The target is an SMI1/KNR4 family protein from Chloroflexota.

Target sequence: MEELQSQVRNAVELVQAEVRWRPGSETAHLLKRKVRNHLPLEATLADYEHIIASVVNDRDAELYVYWYEQVPYPTVVATVQDLRWLVMCDLDGVIESAFVVERPERYLGRPVFELLGRLGEILDYEP

Starting minibinder: MTREEAREALYEDLYERVKDRISEGEARRLRRRFRRIMEEEEAEEQDLDRSFEDLINEFLRDR

Structure prediction before any mutation:
């Protein structure tokens, strides 16, 4: 548990330093945001990455671990301009996905999401 | 750009990742599965993202 929390903290800090995508995936993710109306059709990748940066730098954000086939994905959730945004990355800080959660209590209440606490508190923790 | 154009561009991005490894018949099946995924109204967003990756991996694995 403490090892996982340290890995999650490190991953988020890597995203804070630089938004990184698996090569080629950012185009598909941007298009998905437009298809789902999470971003306007004229949004650029820079607009999208600005939102990601805003989320992972919001000390009041909620920090979760999303479990997929026993693989943990650090997941940060915050409100940006009245929309509830979720940013998910792997333990190396590479962005897996980022999108608007339309029903946060329903979606984040799923057992695959494990709440760790407030982002600022987790980032400030020193063992 | 319209929403329909964005969907088409998304499909073309997916197809480009596999076009050199599939036949015309396989491409028609890929487009049909893509359309089904995009039309699923109750899919959770992360499940949708995984569905695209799963589709590619399953499609190529079955070859």
């Amino acid at each position: 548990m403490e090892e996982l929390q340290s890995q999650v903290r490190n991953a988020v800090e890597l995203v804070q330093a630089e938004v990184r995508w698996r090569p080629g995936s950012e185009t598909a993710h941007l298009l998905k945001r437009k298809v789902r109306n999470h971003l306007p059709l004229e949004a650029t990748l820079a607009d999208y990455e600005h939102i990601i940066a805003s989320v992972v730098n919001d000390r009041d954000a909620e920090l979760y671990v999303y479990w997929y086939e026993q693989v943990p994905y650090p997941t940060v959730v915050a409100t940006v301009q009245d929309l509830r945004w979720l940013v998910m990355c792997d333990l190396d800080g590479v962005i897996e996905s980022a999108f608007v959660v339309e029903r946060p209590e329903r979606y984040l209440g799923r057992p695959v999401f494990e709440l760790l606490g407030r982002l600022g508190e987790i980032l400030d923790y020193e063992p | 750009m319209t929403r329909e154009e964005a969907r088409e561009a998304l499909y073309e991005d997916l197809y480009e990742r596999v076009k050199d490894r599939i036949s015309e018949g396989e491409a028609r099946r890929l487009r049909r599965r893509f359309r089904r995924i995009m039309e699923e109204e109750e899919a959770e967003e992360q499940d949708l993202d995984r569905s695209f990756e799963d589709l590619i991996n399953e499609f190529l694995r079955d070859r």

All structures and outcomes here are computed predictions rather than laboratory measurements.

The first mutant, D54R, reverses a charge in helix 3 of the binder. The starting design has no reliable placement on the target, so Asp54 has no assignable partner. Predicted binding is unchanged. The mutant is just as hard to place, and the starting design remains the incumbent, the best so far.

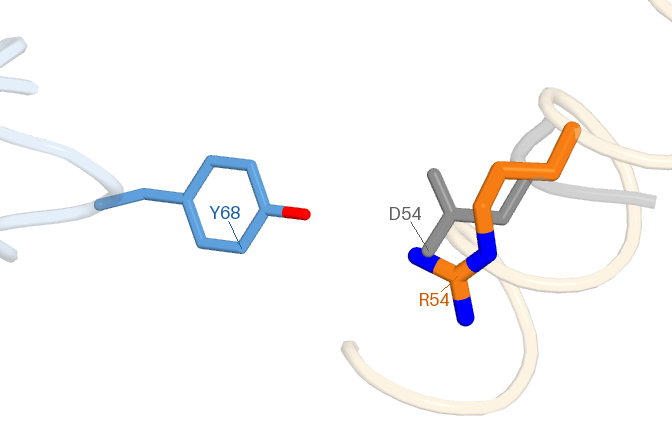
D54R near target Tyr68, with the old side chain in gray, the new one in orange and the target in blue. Throughout, dashed lines are the polar contacts of just the one model drawn; the text follows the consensus of the predictions, so the two can differ.

R3W trades a flexible, charged arginine in helix 1, with no established contact, for a broad aromatic ring. The prediction stays about level. Tryptophan can anchor an interface, but this one alone does not settle the binder.

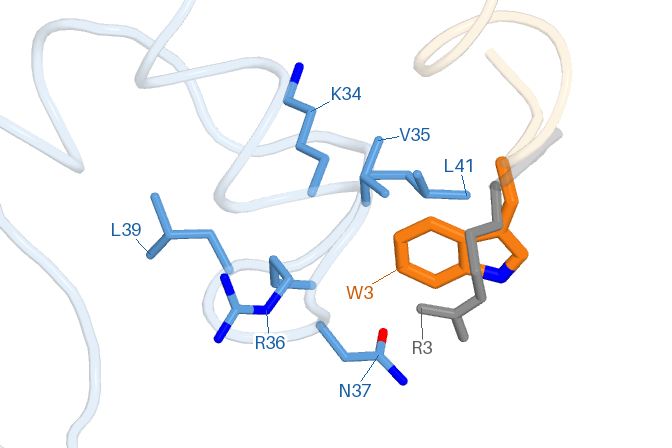
R3W among target Lys34, Val35, Arg36 and Leu41.

A6S+R7E+L10P alters three helix 1 residues whose partners are unknown. The set is predicted to weaken binding, and the placement stays uncertain. Pro10 is a plausible cause, since proline lacks the backbone hydrogen that a helix relies on, but it is not tested alone.

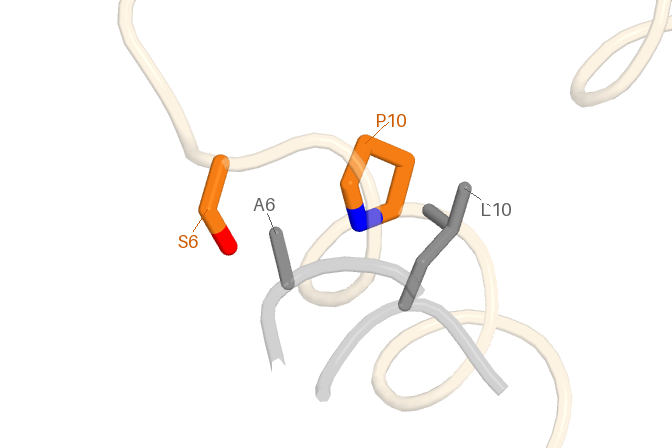
L10P and A6S, with the old binder laid onto the new pose and no target residue close enough to draw.

R3W+Q46V+R50F replaces polar side chains in helices 1 and 3, none with a defined contact, with hydrophobic ones. Predicted binding is reduced, and no trustworthy interface appears. Because R3W alone is neutral, suspicion falls on the loss of binder Gln46, Arg50 or both.

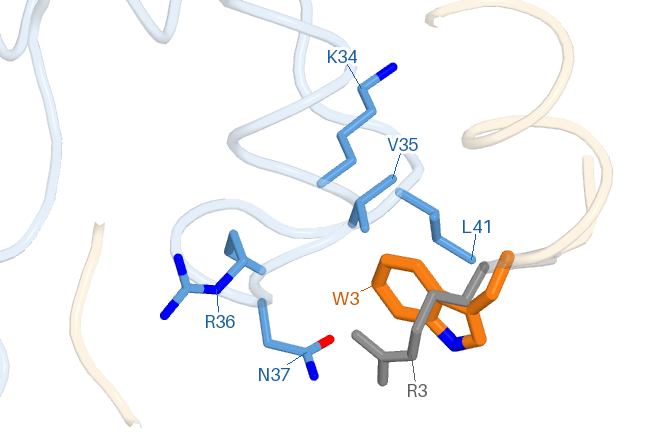
R3W beside target Lys34, Val35, Asn37 and Leu41.

R7E+E53R makes opposite charge reversals in helices 1 and 3, at positions with no assigned partners. It is expected neither to help nor to hurt. The net charge is preserved, and the docking remains unresolved.

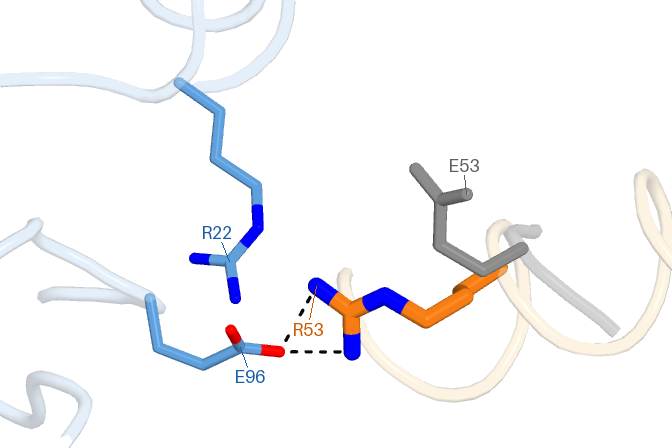
E53R with target Arg22 and Glu96.

L10F+E45F+D54N adds a ring to each of helices 1 and 3 and removes two acids, again where contacts are unknown. The result is a predicted loss. With no dependable model of the complex, contacts cannot explain it.

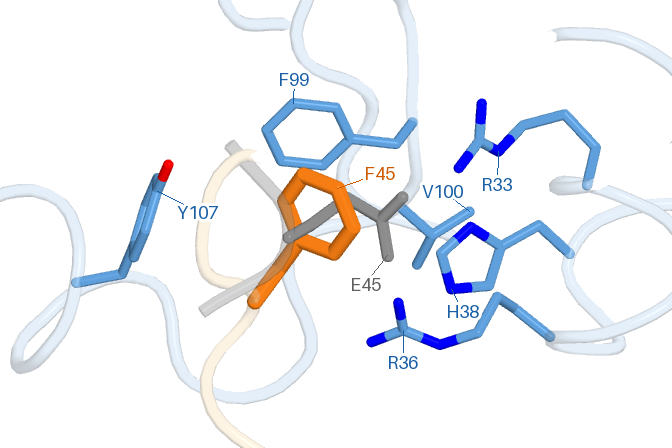
E45F among target Arg36, His38, Phe99 and Tyr107.

R3P+D49N+F52L puts proline near the start of helix 1, and neutralizes an acid and trims a ring in helix 3. None of the old residues has a known partner. Predicted binding is unchanged, and the binder still finds no definite site.

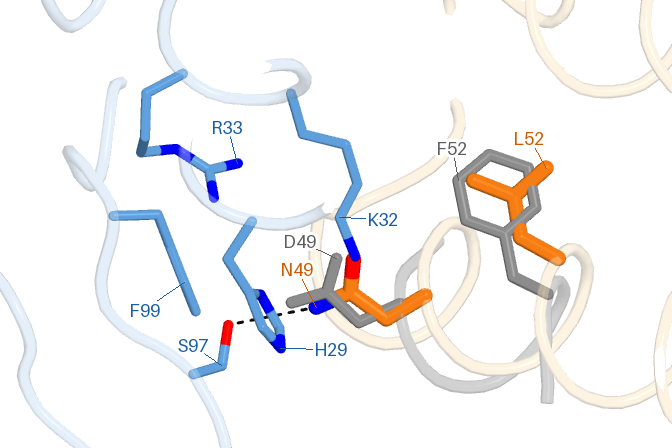
D49N and F52L near target His29, Lys32 and Arg33.

E45N+D47Y exchanges two acids early in helix 3, both without defined contacts, for an amide and a phenol. There is no appreciable predicted gain or loss. Removing these charges in this way seems insufficient to fix an orientation.

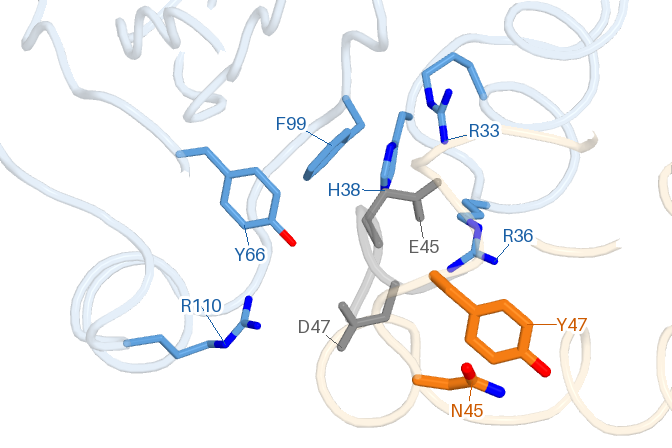
D47Y and E45N with target Arg36, His38, Tyr66 and Arg110.

M38F+E44L+D49W places bulky hydrophobic groups in helix 2, the following loop and helix 3, where the old partners are undetermined. The combination is expected to hurt. The modelled complex is too uncertain to show why.

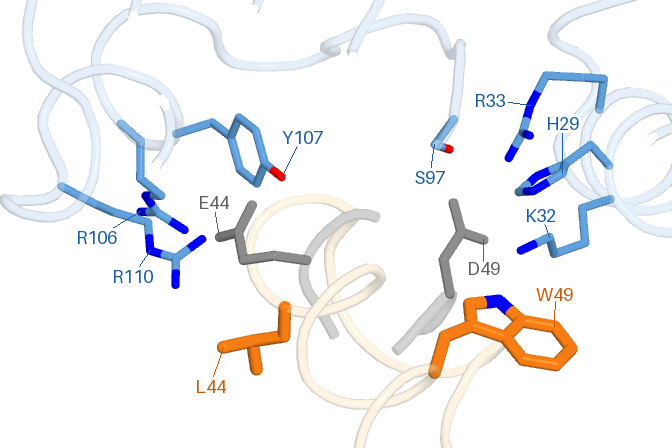
D49W and E44L with target Lys32, Arg33, Tyr107 and Arg110.

R7I+E45P+F52L changes Arg7 in helix 1 and Glu45 and Phe52 in helix 3 of the still unplaced binder. Predicted binding is improved, and this mutant becomes the incumbent. A credible pose emerges: binder Ile7 rests on target Val35, Leu52 lies against target Lys32, and Pro45 grazes target Arg36. Aliphatic side chains suit valine and the hydrocarbon stem of lysine, while proline may steady the beginning of helix 3. No single mutation can take the credit, and F52L has already appeared in a neutral set.

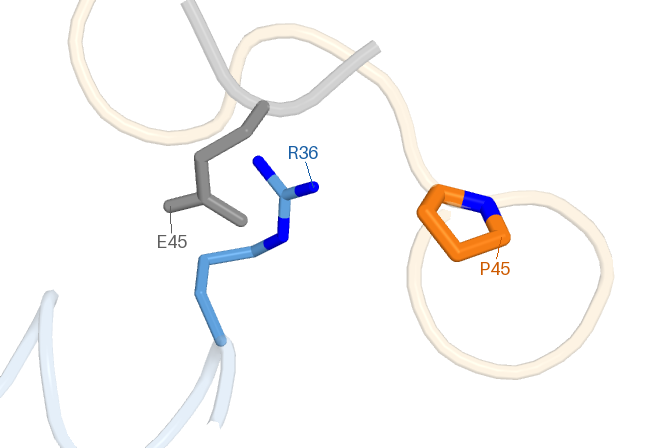
E45P beside target Arg36, with the old binder laid onto the new pose.

E44P+L48W changes the binder's loop residue Glu44, which has no persistent contact, and Leu48 in helix 3, which sits against target Lys32, Val35 and Arg36. Together they are predicted to weaken binding. The pose becomes unreliable again. A second proline directly before Pro45 may overconstrain the loop, or the larger ring may fit poorly; this pair cannot distinguish the two.

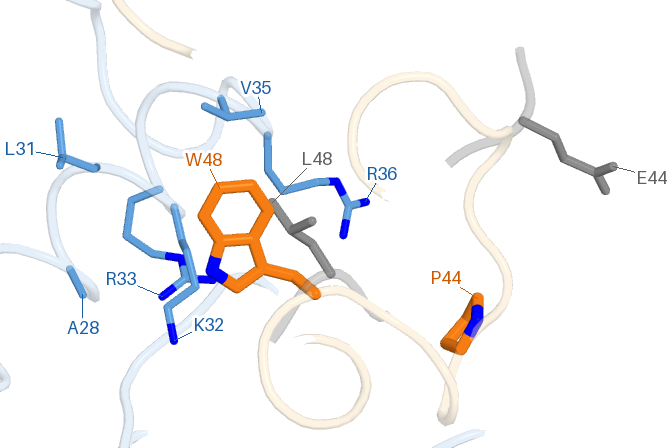
L48W and E44P laid onto the earlier pose, near target Lys32, Val35 and Arg36.

L48W+I56V enlarges the same leucine, facing target Lys32, Val35 and Arg36, and shortens Ile56, a helix 3 residue without a lasting target contact. The predicted gain is large, and both mutations are carried forward. Trp48 meets the same three residues, probably covering their nonpolar portions more fully. Elsewhere, the backbone of binder Glu42 gains a hydrogen bond to target Arg103, Glu44 reaches target Tyr107, and Gln46 reaches target Tyr66. Binder Glu41 and Asp49 lose salt bridges to target Arg36 and Lys32, respectively. Trp48 is the likelier contributor, although it is not isolated, and E44P now looks like the liability in the previous mutant.

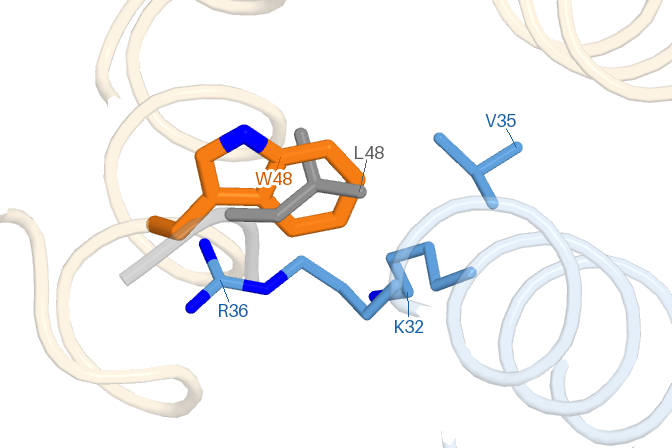
L48W against target Lys32, Val35 and Arg36.

L10Y+Q46Y+R50I replaces three contacting binder residues. In helix 1, Leu10 leans on target Leu31 and Lys32. In helix 3, Gln46 nestles among target Tyr66, Phe99 and Tyr107, hydrogen bonding to the last, while Arg50 hydrogen bonds to target Tyr66 and lies against Tyr68. Predicted binding is greatly reduced, and the binder can no longer be placed with confidence. The tyrosines may crowd their sites, and an isoleucine side chain cannot reproduce arginine's hydrogen bond.

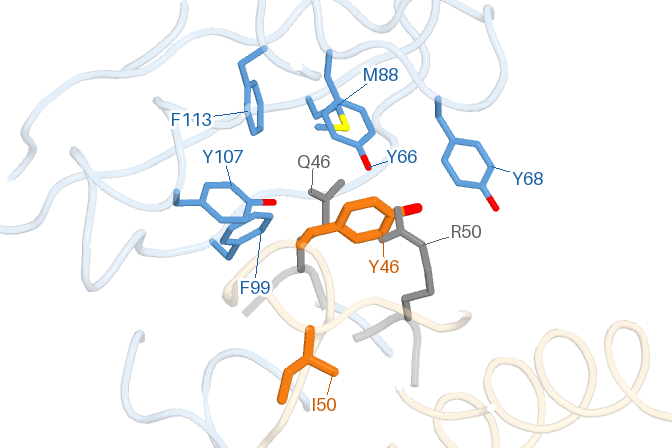
Q46Y and R50I among target Tyr66, Tyr68, Phe99 and Tyr107.

R3A truncates the helix 1 arginine that hydrogen bonds to the backbone of target Val35 and touches target Leu41. This one mutation brings a large predicted loss, leaving no dependable pose. Alanine has neither the reach nor the side-chain donors, which suggests that Arg3 pins down this end of the binder. The earlier neutral results with tryptophan or proline here come from a design that had no settled interface to lose.

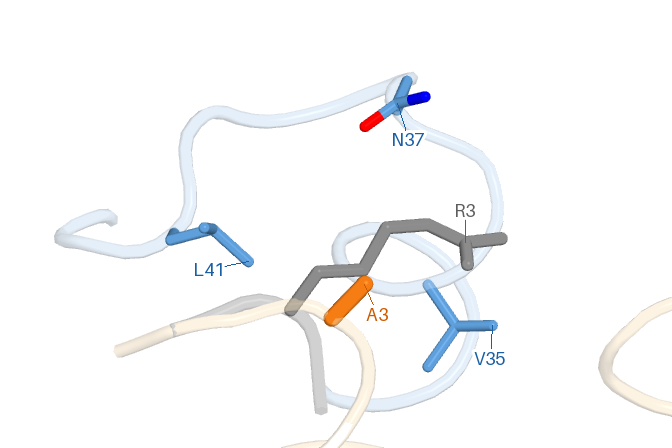
R3A laid onto the earlier pose, beside target Val35, Asn37 and Leu41.

L30F enlarges a helix 2 leucine that makes no regular contact with the target. It is predicted to strengthen binding and joins the incumbent. Phe30 also stays off the interface, but binder Leu10 picks up a contact with target Ala28. The effect is presumably indirect, perhaps through packing between the binder's helices that adjusts helix 1.

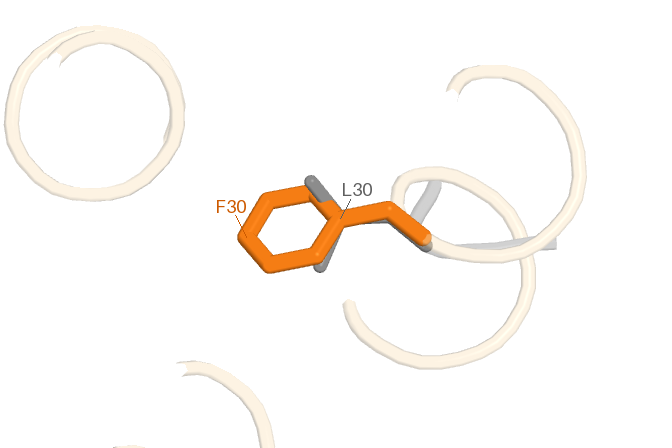
L30F, with no target residue close enough to draw.

R3F+E44F+W48E replaces binder Arg3, bonded to the backbone of target Val35; Glu44, against target Tyr107; and Trp48, across target Lys32, Val35 and Arg36. The set is expected to hurt badly. No convincing placement survives. Glutamate might seem suited to a basic patch, but it gives up tryptophan's broad surface, and Phe3 cannot supply arginine's hydrogen bond. Either could explain the result, and Phe44 may contribute.

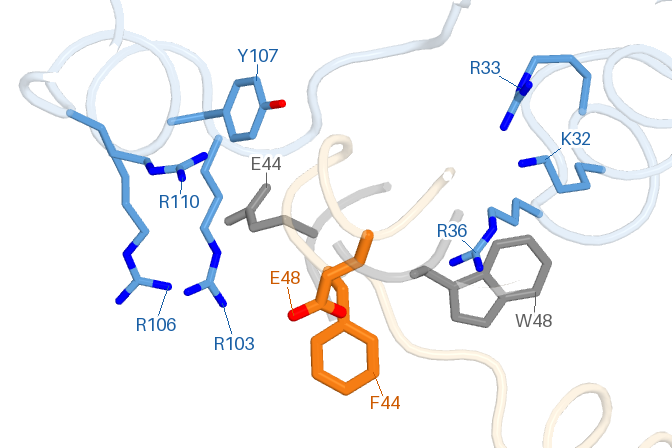
W48E and E44F with target Lys32, Arg36, Arg103 and Tyr107.

R3I+R50L makes two binder arginines aliphatic: Arg3, which bonds to the target's Val35 backbone, and Arg50, which engages target Tyr66 and Tyr68. Predicted binding is sharply reduced. The binder adopts a different pose, with Ile3 on target Lys34 and Leu41, and Leu50 on target Ala28, His29 and Lys32. This new packing apparently cannot make up for the arginines' directional hydrogen bonds.

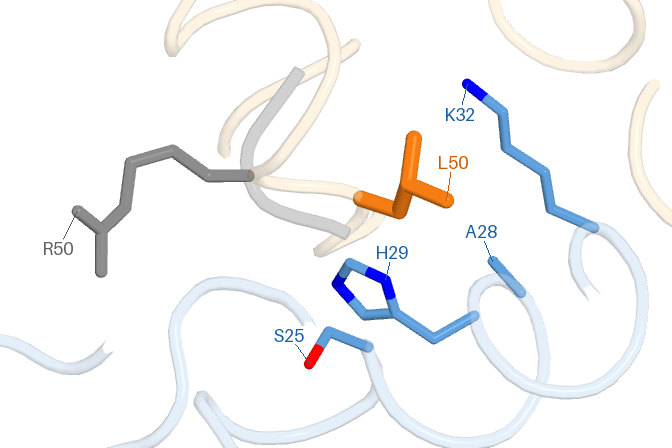
R50L near target Ala28, His29 and Lys32, with the old binder laid onto the new pose.

W48G removes the helix 3 side chain that covers target Lys32, Val35 and Arg36. A large predicted loss follows. The binder shifts, and the backbones of its Gly48 and Gln46 bond to target Arg36, while its Asp47 engages target Arg103. Binder Ala43, Glu44 and Pro45 lose their respective contacts with target Arg36, Tyr107 and His38. The tryptophan therefore seems to hold the neighboring segment in register, and flexible glycine may also loosen the helix.

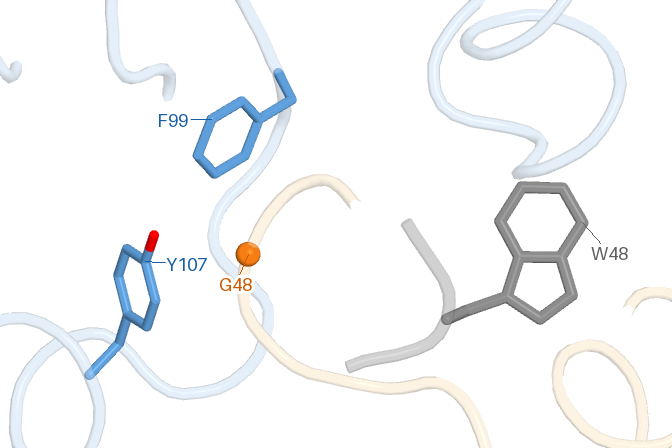
W48G with target Phe99 and Tyr107, the old binder laid onto the new pose.

The best design overall is R7I+L30F+E45P+L48W+F52L+I56V, with a confidently modelled interface and much better predicted binding than the start.

Final sequence: MTREEAIEALYEDLYERVKDRISEGEARRFRRRFRRIMEEEEAEPQDWDRSLEDLVNEFLRDR

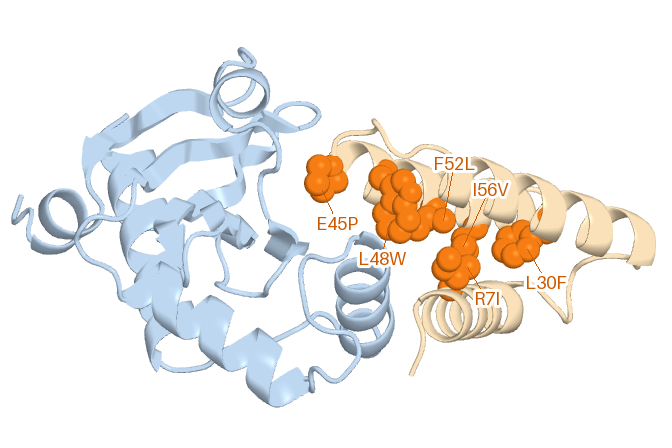
The whole final complex, with the target pale blue, the binder pale orange and side chains that differ from the start as orange spheres.

The predictions favor a binder that lays nonpolar side chains along the target helix from Ala28 to Arg36. A large aromatic at binder position 48 covers target Lys32, Val35 and Arg36, supported by aliphatic residues at binder positions 7, 10 and 52. Binder Pro45 fits against target His38, Phe99 and Glu102, and phenylalanine at binder position 30 appears to help from outside the interface.

Around that patch, the models favor specific polar contacts. Arginine at binder position 3 reaches the backbone of target Val35, while glutamine at 46 and arginine at 50 combine packing with hydrogen bonds to target Tyr107 and Tyr66, respectively. Acids complement the basic surroundings, although none of these is tested alone: in the final model, binder Glu42 pairs with target Arg103, Asp47 with target Arg110, and Asp49 with target Lys32 and Arg33.

The clearest changes to avoid, on these predictions, are stripping the side chain from binder Arg3 or Trp48. The combined mutants also argue, less directly, against hydrophobic replacements for binder Gln46 and Arg50, proline or aromatic rings at position 10, and proline or bulky hydrophobic residues at position 44.